Designing a minibinder for an Acinetobacter lectin domain

How can a helical protein grip a surface made of loops and dominated by polar groups? That is the problem posed by this site on a ricin-type beta-trefoil lectin domain protein from Acinetobacter. Charged side chains and exposed backbone already interact well with water, so a binder must compensate for the water it displaces.

Target sequence: MPTPMPYPAQTLQQKVKIKTYDGRCVDFSRSNQRSIQTSHCHDGTNQHFIFHPDQSITVQGKCLDVAGKQKHDGAEVIAYTCNGQSNQKWYLDGQRIRSADTGKCLDIYNGKMKMYSCNQNRGQKFSFIAL

Starting design, a minibinder of 94 residues: SRAALRRQIRQTRQNIRLIKADIKLLKRKIKQYKRQLKRAKRALKKAGGKKGRALRRLIRYLQQMYNGNKAYLRYSRREYRVDKRRLRRLLRRL

Predicted complex (target, then binder):
């Protein structure tokens, strides 16, 4: 059973950079306005993620989203129009970011963000830099 | 339809605003990192031991951020031009 991180009683929208195990940053692709990937860290706002009290995570006003509400391992994670659905809701479990819809973990696979059953791979471990 | 076209125009204008803001921020940060790198490198010439190791770590960080911002600035300028052309095409269809 996962141990979710508690949200603070007074919720502050915390803007962070999300770092991966290899020293890169989680990155919203400007060119296709859809993909979540890794890239060299920079100060562009496409690498600024906000964790919200409603369990959404946004970048440039779009929500992290499991594409097509898919539930299988390998499902694509994208940035999409916020709609309040469960495939756009997330919770922290240590260094892991988990889907409220499926309990699966965000995972960097070949430089792209995917959903996978939670495991011990470094691609599922993130660190956060407060902005 | 005209409604769909107007939505695309609004989205494109918003993207252009975001890119312009990022370009401004990236330019400012690049200047800041360049100055910080110069200062840290000068300080390293005079330092050894624990202080020298700390300065080398700082220089690595500043260099990585400088390089990343320069690359992303080039990318952002290209994307700006792409979105400006897209906006012109959409407006001609209106």
């Amino acid at each position: 059973m996962p141990t979710p991180m508690p949200y603070p009683a007074q919720t502050l929208q915390q803007k962070v950079k999300i770092k991966t195990y290899d020293g890169r940053c989680v990155d919203f692709s400007r060119s296709n306005q859809r993909s979540i990937q890794t890239s060299h860290c920079h100060d562009g706002t496409n690498q600024h993620f906000i964790f919200h009290p409603d369990q959404s995570i946004t970048v440039q006003g779009k929500c992290l989203d499991v594409a097509g509400k898919q539930k299988h391992d390998g499902a694509e994670v994208i940035a999409y129009t916020c709609n309040g659905q469960s495939n756009q809701k997330w919770y922290l479990d240590g260094q892991r970011i988990r889907s409220a819809d499926t309990g699966k973990c965000l995972d960097i696979y070949n430089g792209k963000m995917k959903m996978y059953s939670c495991n011990q791979n470094r691609g599922q471990k993130f660190s956060f830099i407060a902005l | 339809s005209r409604a769909a076209l107007r939505r695309q125009i609004r989205q494109t204008r918003q993207n252009i605003r975001l890119i312009k803001a990022d370009i401004k921020l990236l330019k400012r940060k690049i200047k800041q990192y360049k100055r910080q790198l110069k200062r840290a490198k000068r300080a390293l010439k005079k330092a050894g031991g624990k202080k020298g190791r700390a300065l080398r770590r700082l220089i690595r960080y500043l260099q990585q951020m400088y390089n990343g911002n320069k690359a992303y600035l080039r990318y952002s300028r290209r994307e700006y031009r792409v979105d400006k052309r897209r906006l012109r095409r959409l407006l001609r269809r209106l």

The structures and effects described here are predictions from a model, and none has been checked by experiment. Each variant is made from the template, the best design so far, and every substitution is in the binder.

Variant 1. What does Y to L at position 75, in helix 2, do? Prediction: The substitution is predicted to be neutral, and the template stays. Binder Y75 rests against target R30 and hydrogen-bonds to the backbone of S31, whereas leucine makes no lasting contact. New interactions of binder Y72, S76 and E79 with R30 may offset the loss.

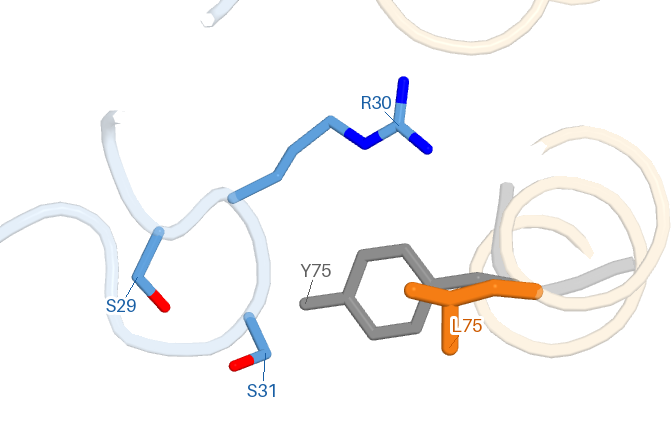
Y to L at position 75 near target S29, R30 and S31, with the old side chain gray, the new one orange and target residues blue. These views use one predicted model apiece and draw its polar contacts as dashes; a bond that most other predictions lack is treated as absent in the text.

Variant 2. What if L to Q at position 26, in helix 1, accompanies E to Y at position 79, in helix 2? Prediction: Predicted affinity decreases sharply. In the template, L26 lies against target D43 and E79 against target R30, but the variant cannot be placed reliably on the target. One substitution makes a nonpolar contact polar and the other removes a negative charge beside arginine, so either could be responsible.

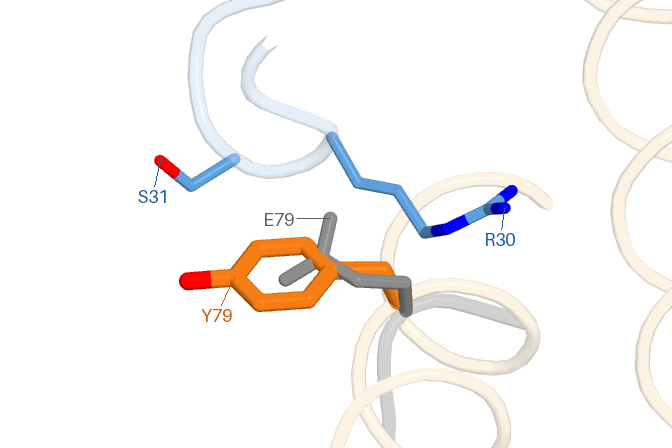
E to Y at position 79, with target R30 and S31.

Variant 3. How does the binder fare with L to I at position 26 and N to P at position 69, in helix 2? Prediction: The pair is computed to be highly unfavorable. Binder N69 hydrogen-bonds to the side chain and backbone of target D43, and the variant has no dependable binding mode. Proline cannot donate such bonds and tends to disrupt helices, though the altered branching at position 26 may also contribute.

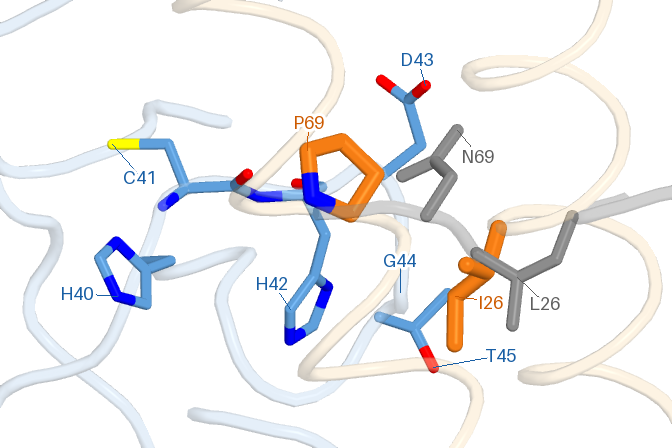
N to P at position 69 and L to I at position 26, overlaid on the template's pose beside target H40 through T45.

Variant 4. What follows from L to N at position 26 alone? Prediction: This variant is predicted to bind far more weakly. Leucine's contact with target D43 gives way to an uncertain arrangement of the whole complex. Although aspartate is charged, the smaller, polar asparagine seems a poor replacement for the nonpolar surface that leucine fits against it.

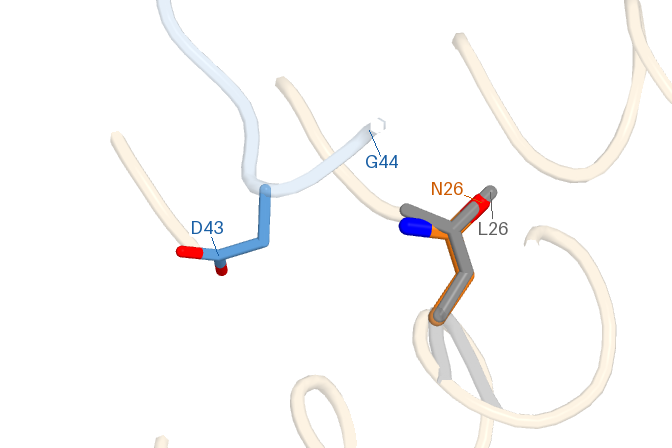
L to N at position 26, with target D43 and G44.

Variant 5. What is the effect of L to I at position 18, in helix 1? Prediction: Predicted affinity increases, and this variant becomes the template. Binder L18 only grazes target R30 and Q60, while I18 settles against Q60, and binder Y72 gains contact with R30. Moving the side chain's branch nearer the backbone may improve the fit without changing size or polarity.

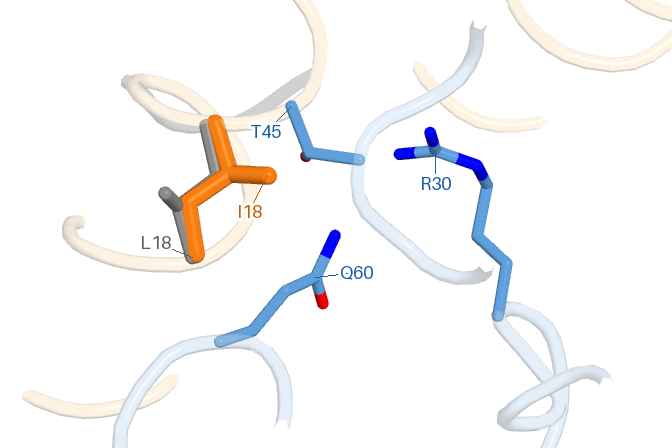
L to I at position 18, with target R30, T45 and Q60.

Variant 6. How does A to E at position 4, early in helix 1, affect binding? Prediction: Predicted affinity is essentially unchanged, so the substitution is not kept. Neither alanine nor glutamate makes sustained contact with the target, which probably explains why the added charge matters so little.

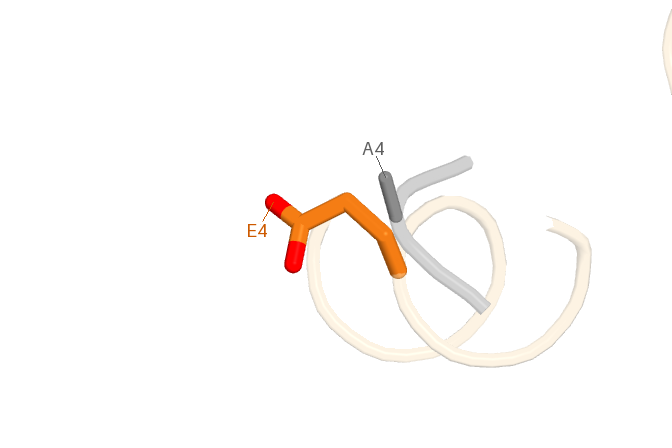
A to E at position 4, with no target residue near enough to be drawn.

Variant 7. What happens with N to H at position 69? Prediction: The substitution is predicted to be strongly deleterious. Asparagine hydrogen-bonds to target D43, but with histidine no reliable complex emerges. Histidine can also donate and accept hydrogen bonds, so the likely difficulty is geometry: its ring is bulkier and presents its polar atoms in different places.

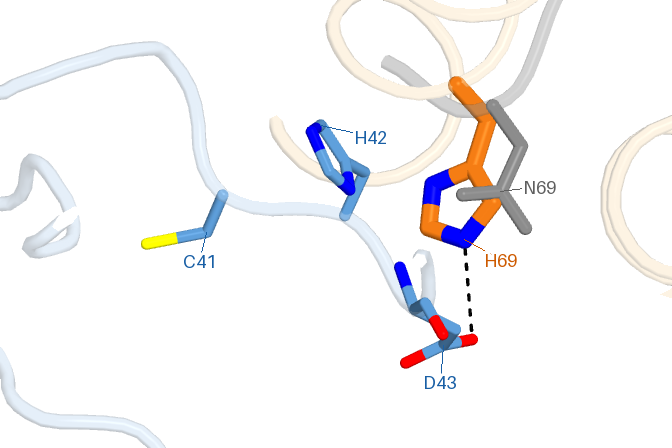
N to H at position 69, with target C41, H42 and D43.

Variant 8. What comes of L to F at position 26? Prediction: Predicted affinity decreases greatly. The side chain now meets target G44 instead of D43. Binder D22 and Y72 lose contact with G44, and D22 also loses its hydrogen bond to the backbone of target T45. The larger ring appears to push its neighbors off the loop, suggesting that this position needs a particular size as well as nonpolar character.

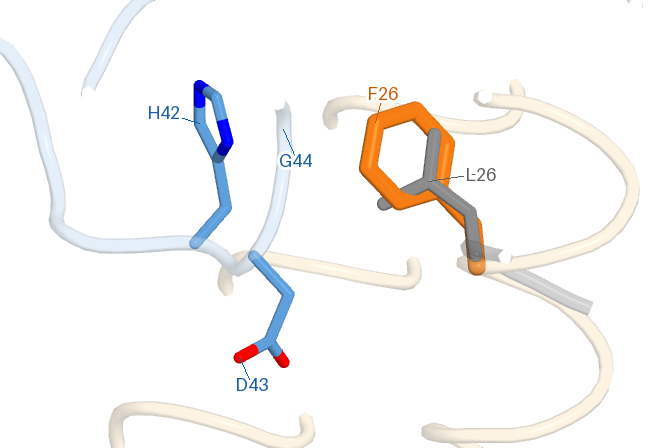
L to F at position 26, with target H42, D43 and G44.

Variant 9. What about N to L at position 69 with Y to Q at position 72, both in helix 2? Prediction: The combination is computed to be very unfavorable, with no trustworthy placement on the target. Leucine cannot reproduce asparagine's hydrogen bonds to target D43. Glutamine lacks the ring that Y72 sets against target R30, H42, G44 and N46. Both losses are plausible causes, and this variant cannot separate them.

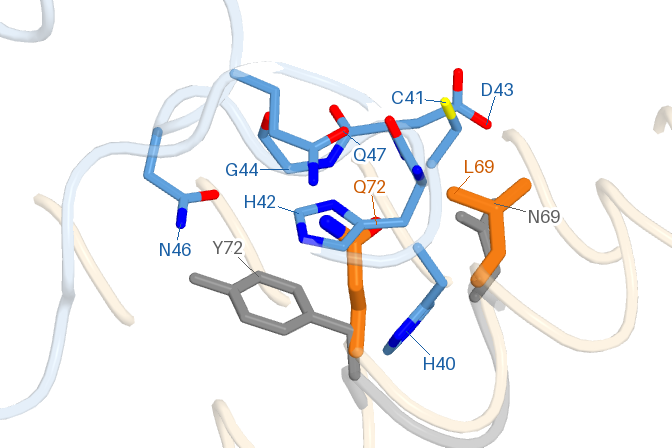
Y to Q at position 72 and N to L at position 69, overlaid on the template's pose near target H42, D43, G44 and N46.

Variant 10. How does N to S at position 69 turn out? Prediction: The design is predicted to bind much more weakly. Serine keeps a hydrogen bond to the backbone of target D43, but loses the bond to its side chain and the close packing against it. Serine is probably too short to do everything asparagine does here.

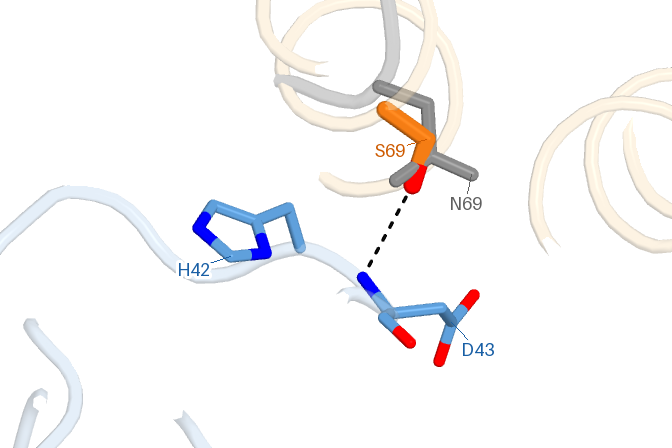
N to S at position 69, with target H42 and D43.

Variant 11. What results from N to L at position 15, in helix 1, with Q to R at position 64, in helix 2? Prediction: The pair is predicted to be beneficial, and both substitutions join I18 in the template. Binder N15 only brushes target Q33, whereas L15 lies against it and hydrogen-bonds to target R30 through its own backbone. Q64 skims target C41, and R64 has no persistent partner. Binder Y72 gives up its packing against target R30 and N46. The new contacts point toward position 15, but neither substitution is tried alone, so the credit remains with the pair.

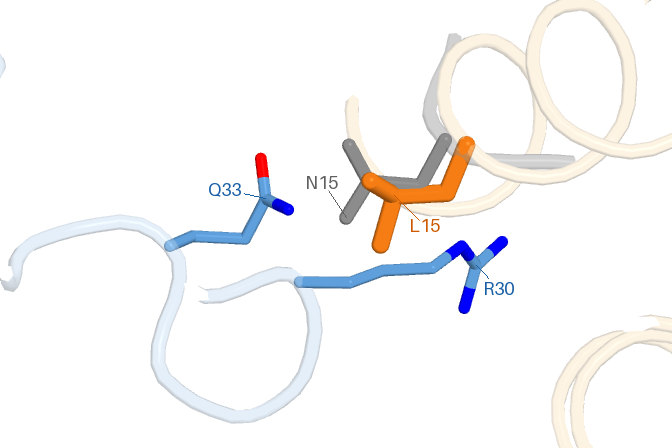
N to L at position 15, with target R30 and Q33.

Variant 12. What do L to K at position 25, in helix 1, and Y to N at position 75 do together? Prediction: Predicted affinity decreases steeply. Binder L25 is at the fringe of target D43, T45 and H48, and K25 makes fuller contact with D43, but N75 scarcely reaches target R30, where tyrosine rested. Binder L15 and D83 lose their bonds to R30, while D22 and Y72 form new ones. This rearrangement may be costly, although the mixed gains and losses do not establish a cause.

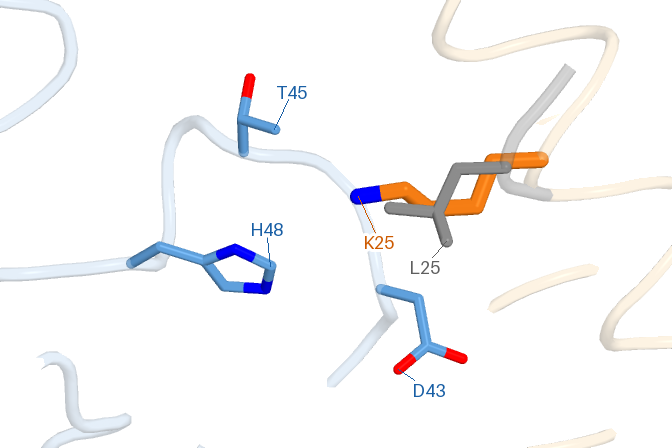
L to K at position 25, with target D43, T45 and H48.

Variant 13. Where does N to Y at position 69 lead? Prediction: This substitution is computed to be strongly unfavorable. The template's hydrogen bonds from N69 to target D43 give way to a complex with no well-defined arrangement. Tyrosine carries its hydroxyl at the end of a large ring, probably too far out to replace the compact amide.

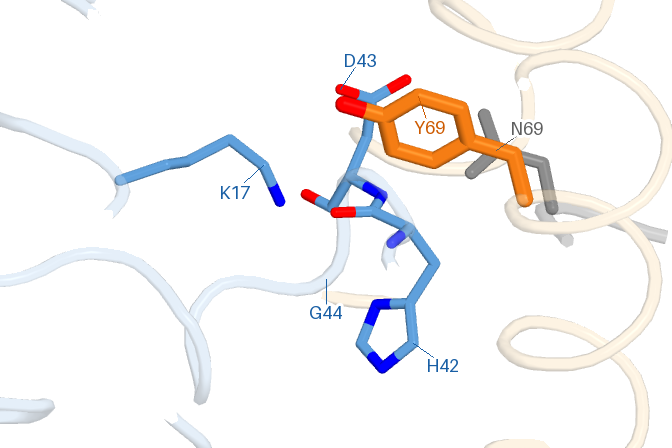
N to Y at position 69, overlaid on the template's pose with target K17, H42, D43 and G44.

Variant 14. How does the design respond to Y to G at position 72? Prediction: It is predicted to bind far more weakly. Binder Y72 covers target H42 and G44 and hydrogen-bonds to N46, while the glycine variant cannot be positioned with confidence. Removing both ring and hydroxyl likely leaves a gap in the interface, and glycine may also loosen the helix.

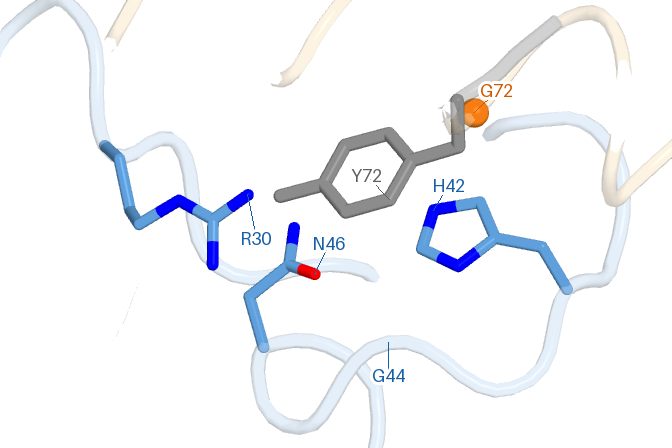
Y to G at position 72, with target R30, H42, G44 and N46.

Variant 15. What does S to T at position 76, in helix 2, bring? Prediction: The substitution is predicted to be deleterious. Neither residue holds a steady contact with the target, so the cause seems indirect. Target R30 loses its hydrogen bond to the backbone of binder L15 and its salt bridge with binder E79. A new bond from binder Y75 to the backbone of target S31 apparently does not compensate.

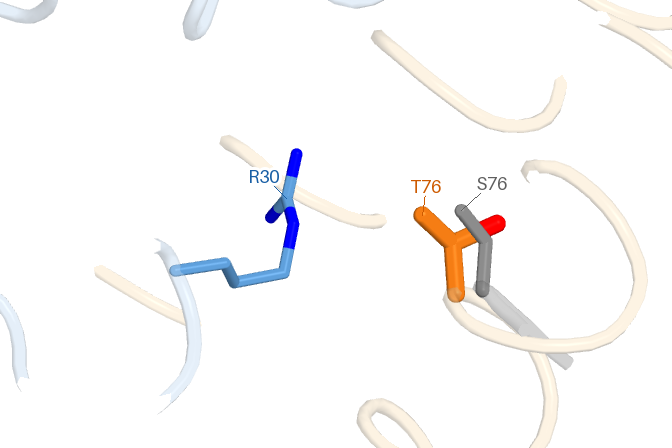
S to T at position 76, with target R30.

Variant 16. What if S to T at position 76 is combined with D to N at position 83, also in helix 2? Prediction: Predicted affinity decreases greatly, and the template stays. T76 only just reaches target R30, and neutral N83 loses the salt bridge that D83 makes with it. Binder L15 again loses its bond to R30, although D22 and Y72 gain interactions there. The decline exceeds that with T76 alone, suggesting that the charge at position 83 matters, at least alongside threonine.

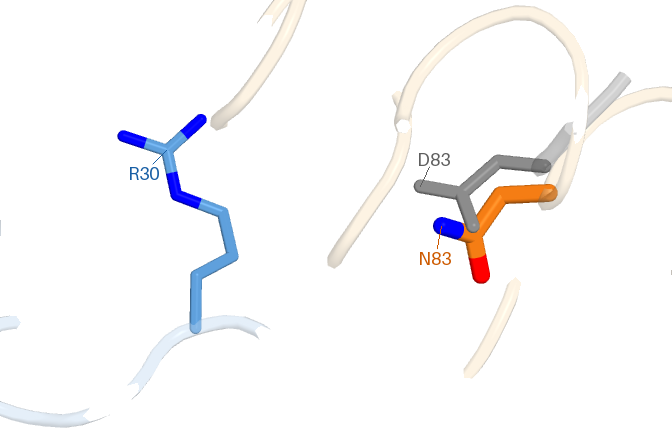
D to N at position 83, with target R30.

The best design overall is variant 11, which carries N to L at position 15, L to I at position 18 and Q to R at position 64. It is predicted to bind much more tightly than the starting design, and its interface is modelled with confidence.

Final sequence: SRAALRRQIRQTRQLIRIIKADIKLLKRKIKQYKRQLKRAKRALKKAGGKKGRALRRLIRYLQRMYNGNKAYLRYSRREYRVDKRRLRRLLRRL

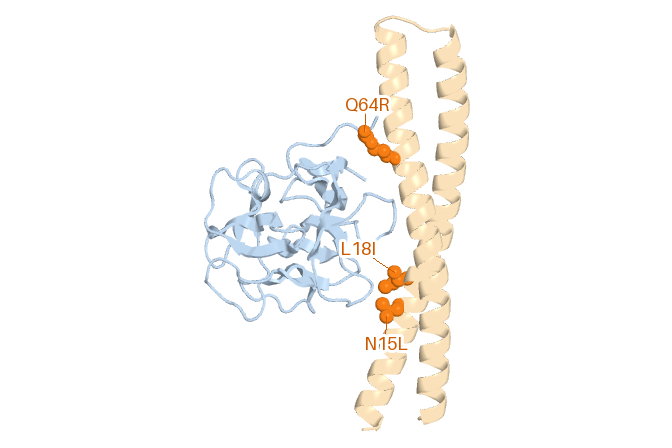
The whole final complex, with the target pale blue, the binder pale orange and side chains that differ from the start as orange spheres.

What does this target want from a binder? The predictions favor a close fit to the target loop from C41 to N46. Binder position 69 calls for asparagine, whose compact amide engages both the backbone and side chain of target D43. Position 26 favors the medium-sized, nonpolar leucine, and position 72 a tyrosine that offers both ring and hydroxyl. Binder D22, K29, Y33 and M65 also meet this loop, though no variant tests them.

Around target R30, the favored design places binder I19 and Y75 against the arginine, with acidic E79 and D83 forming salt bridges. Position 75 tolerates leucine in the starting design. The predictions also favor isoleucine at position 18, and leucine at position 15 together with arginine at position 64.

They weigh against histidine, serine or tyrosine at position 69, a small amide or large ring at position 26, removing the side chain at position 72, threonine at position 76, and probably neutralizing position 83. Even on this polar site, a side chain's shape and reach appear to count as much as its polarity.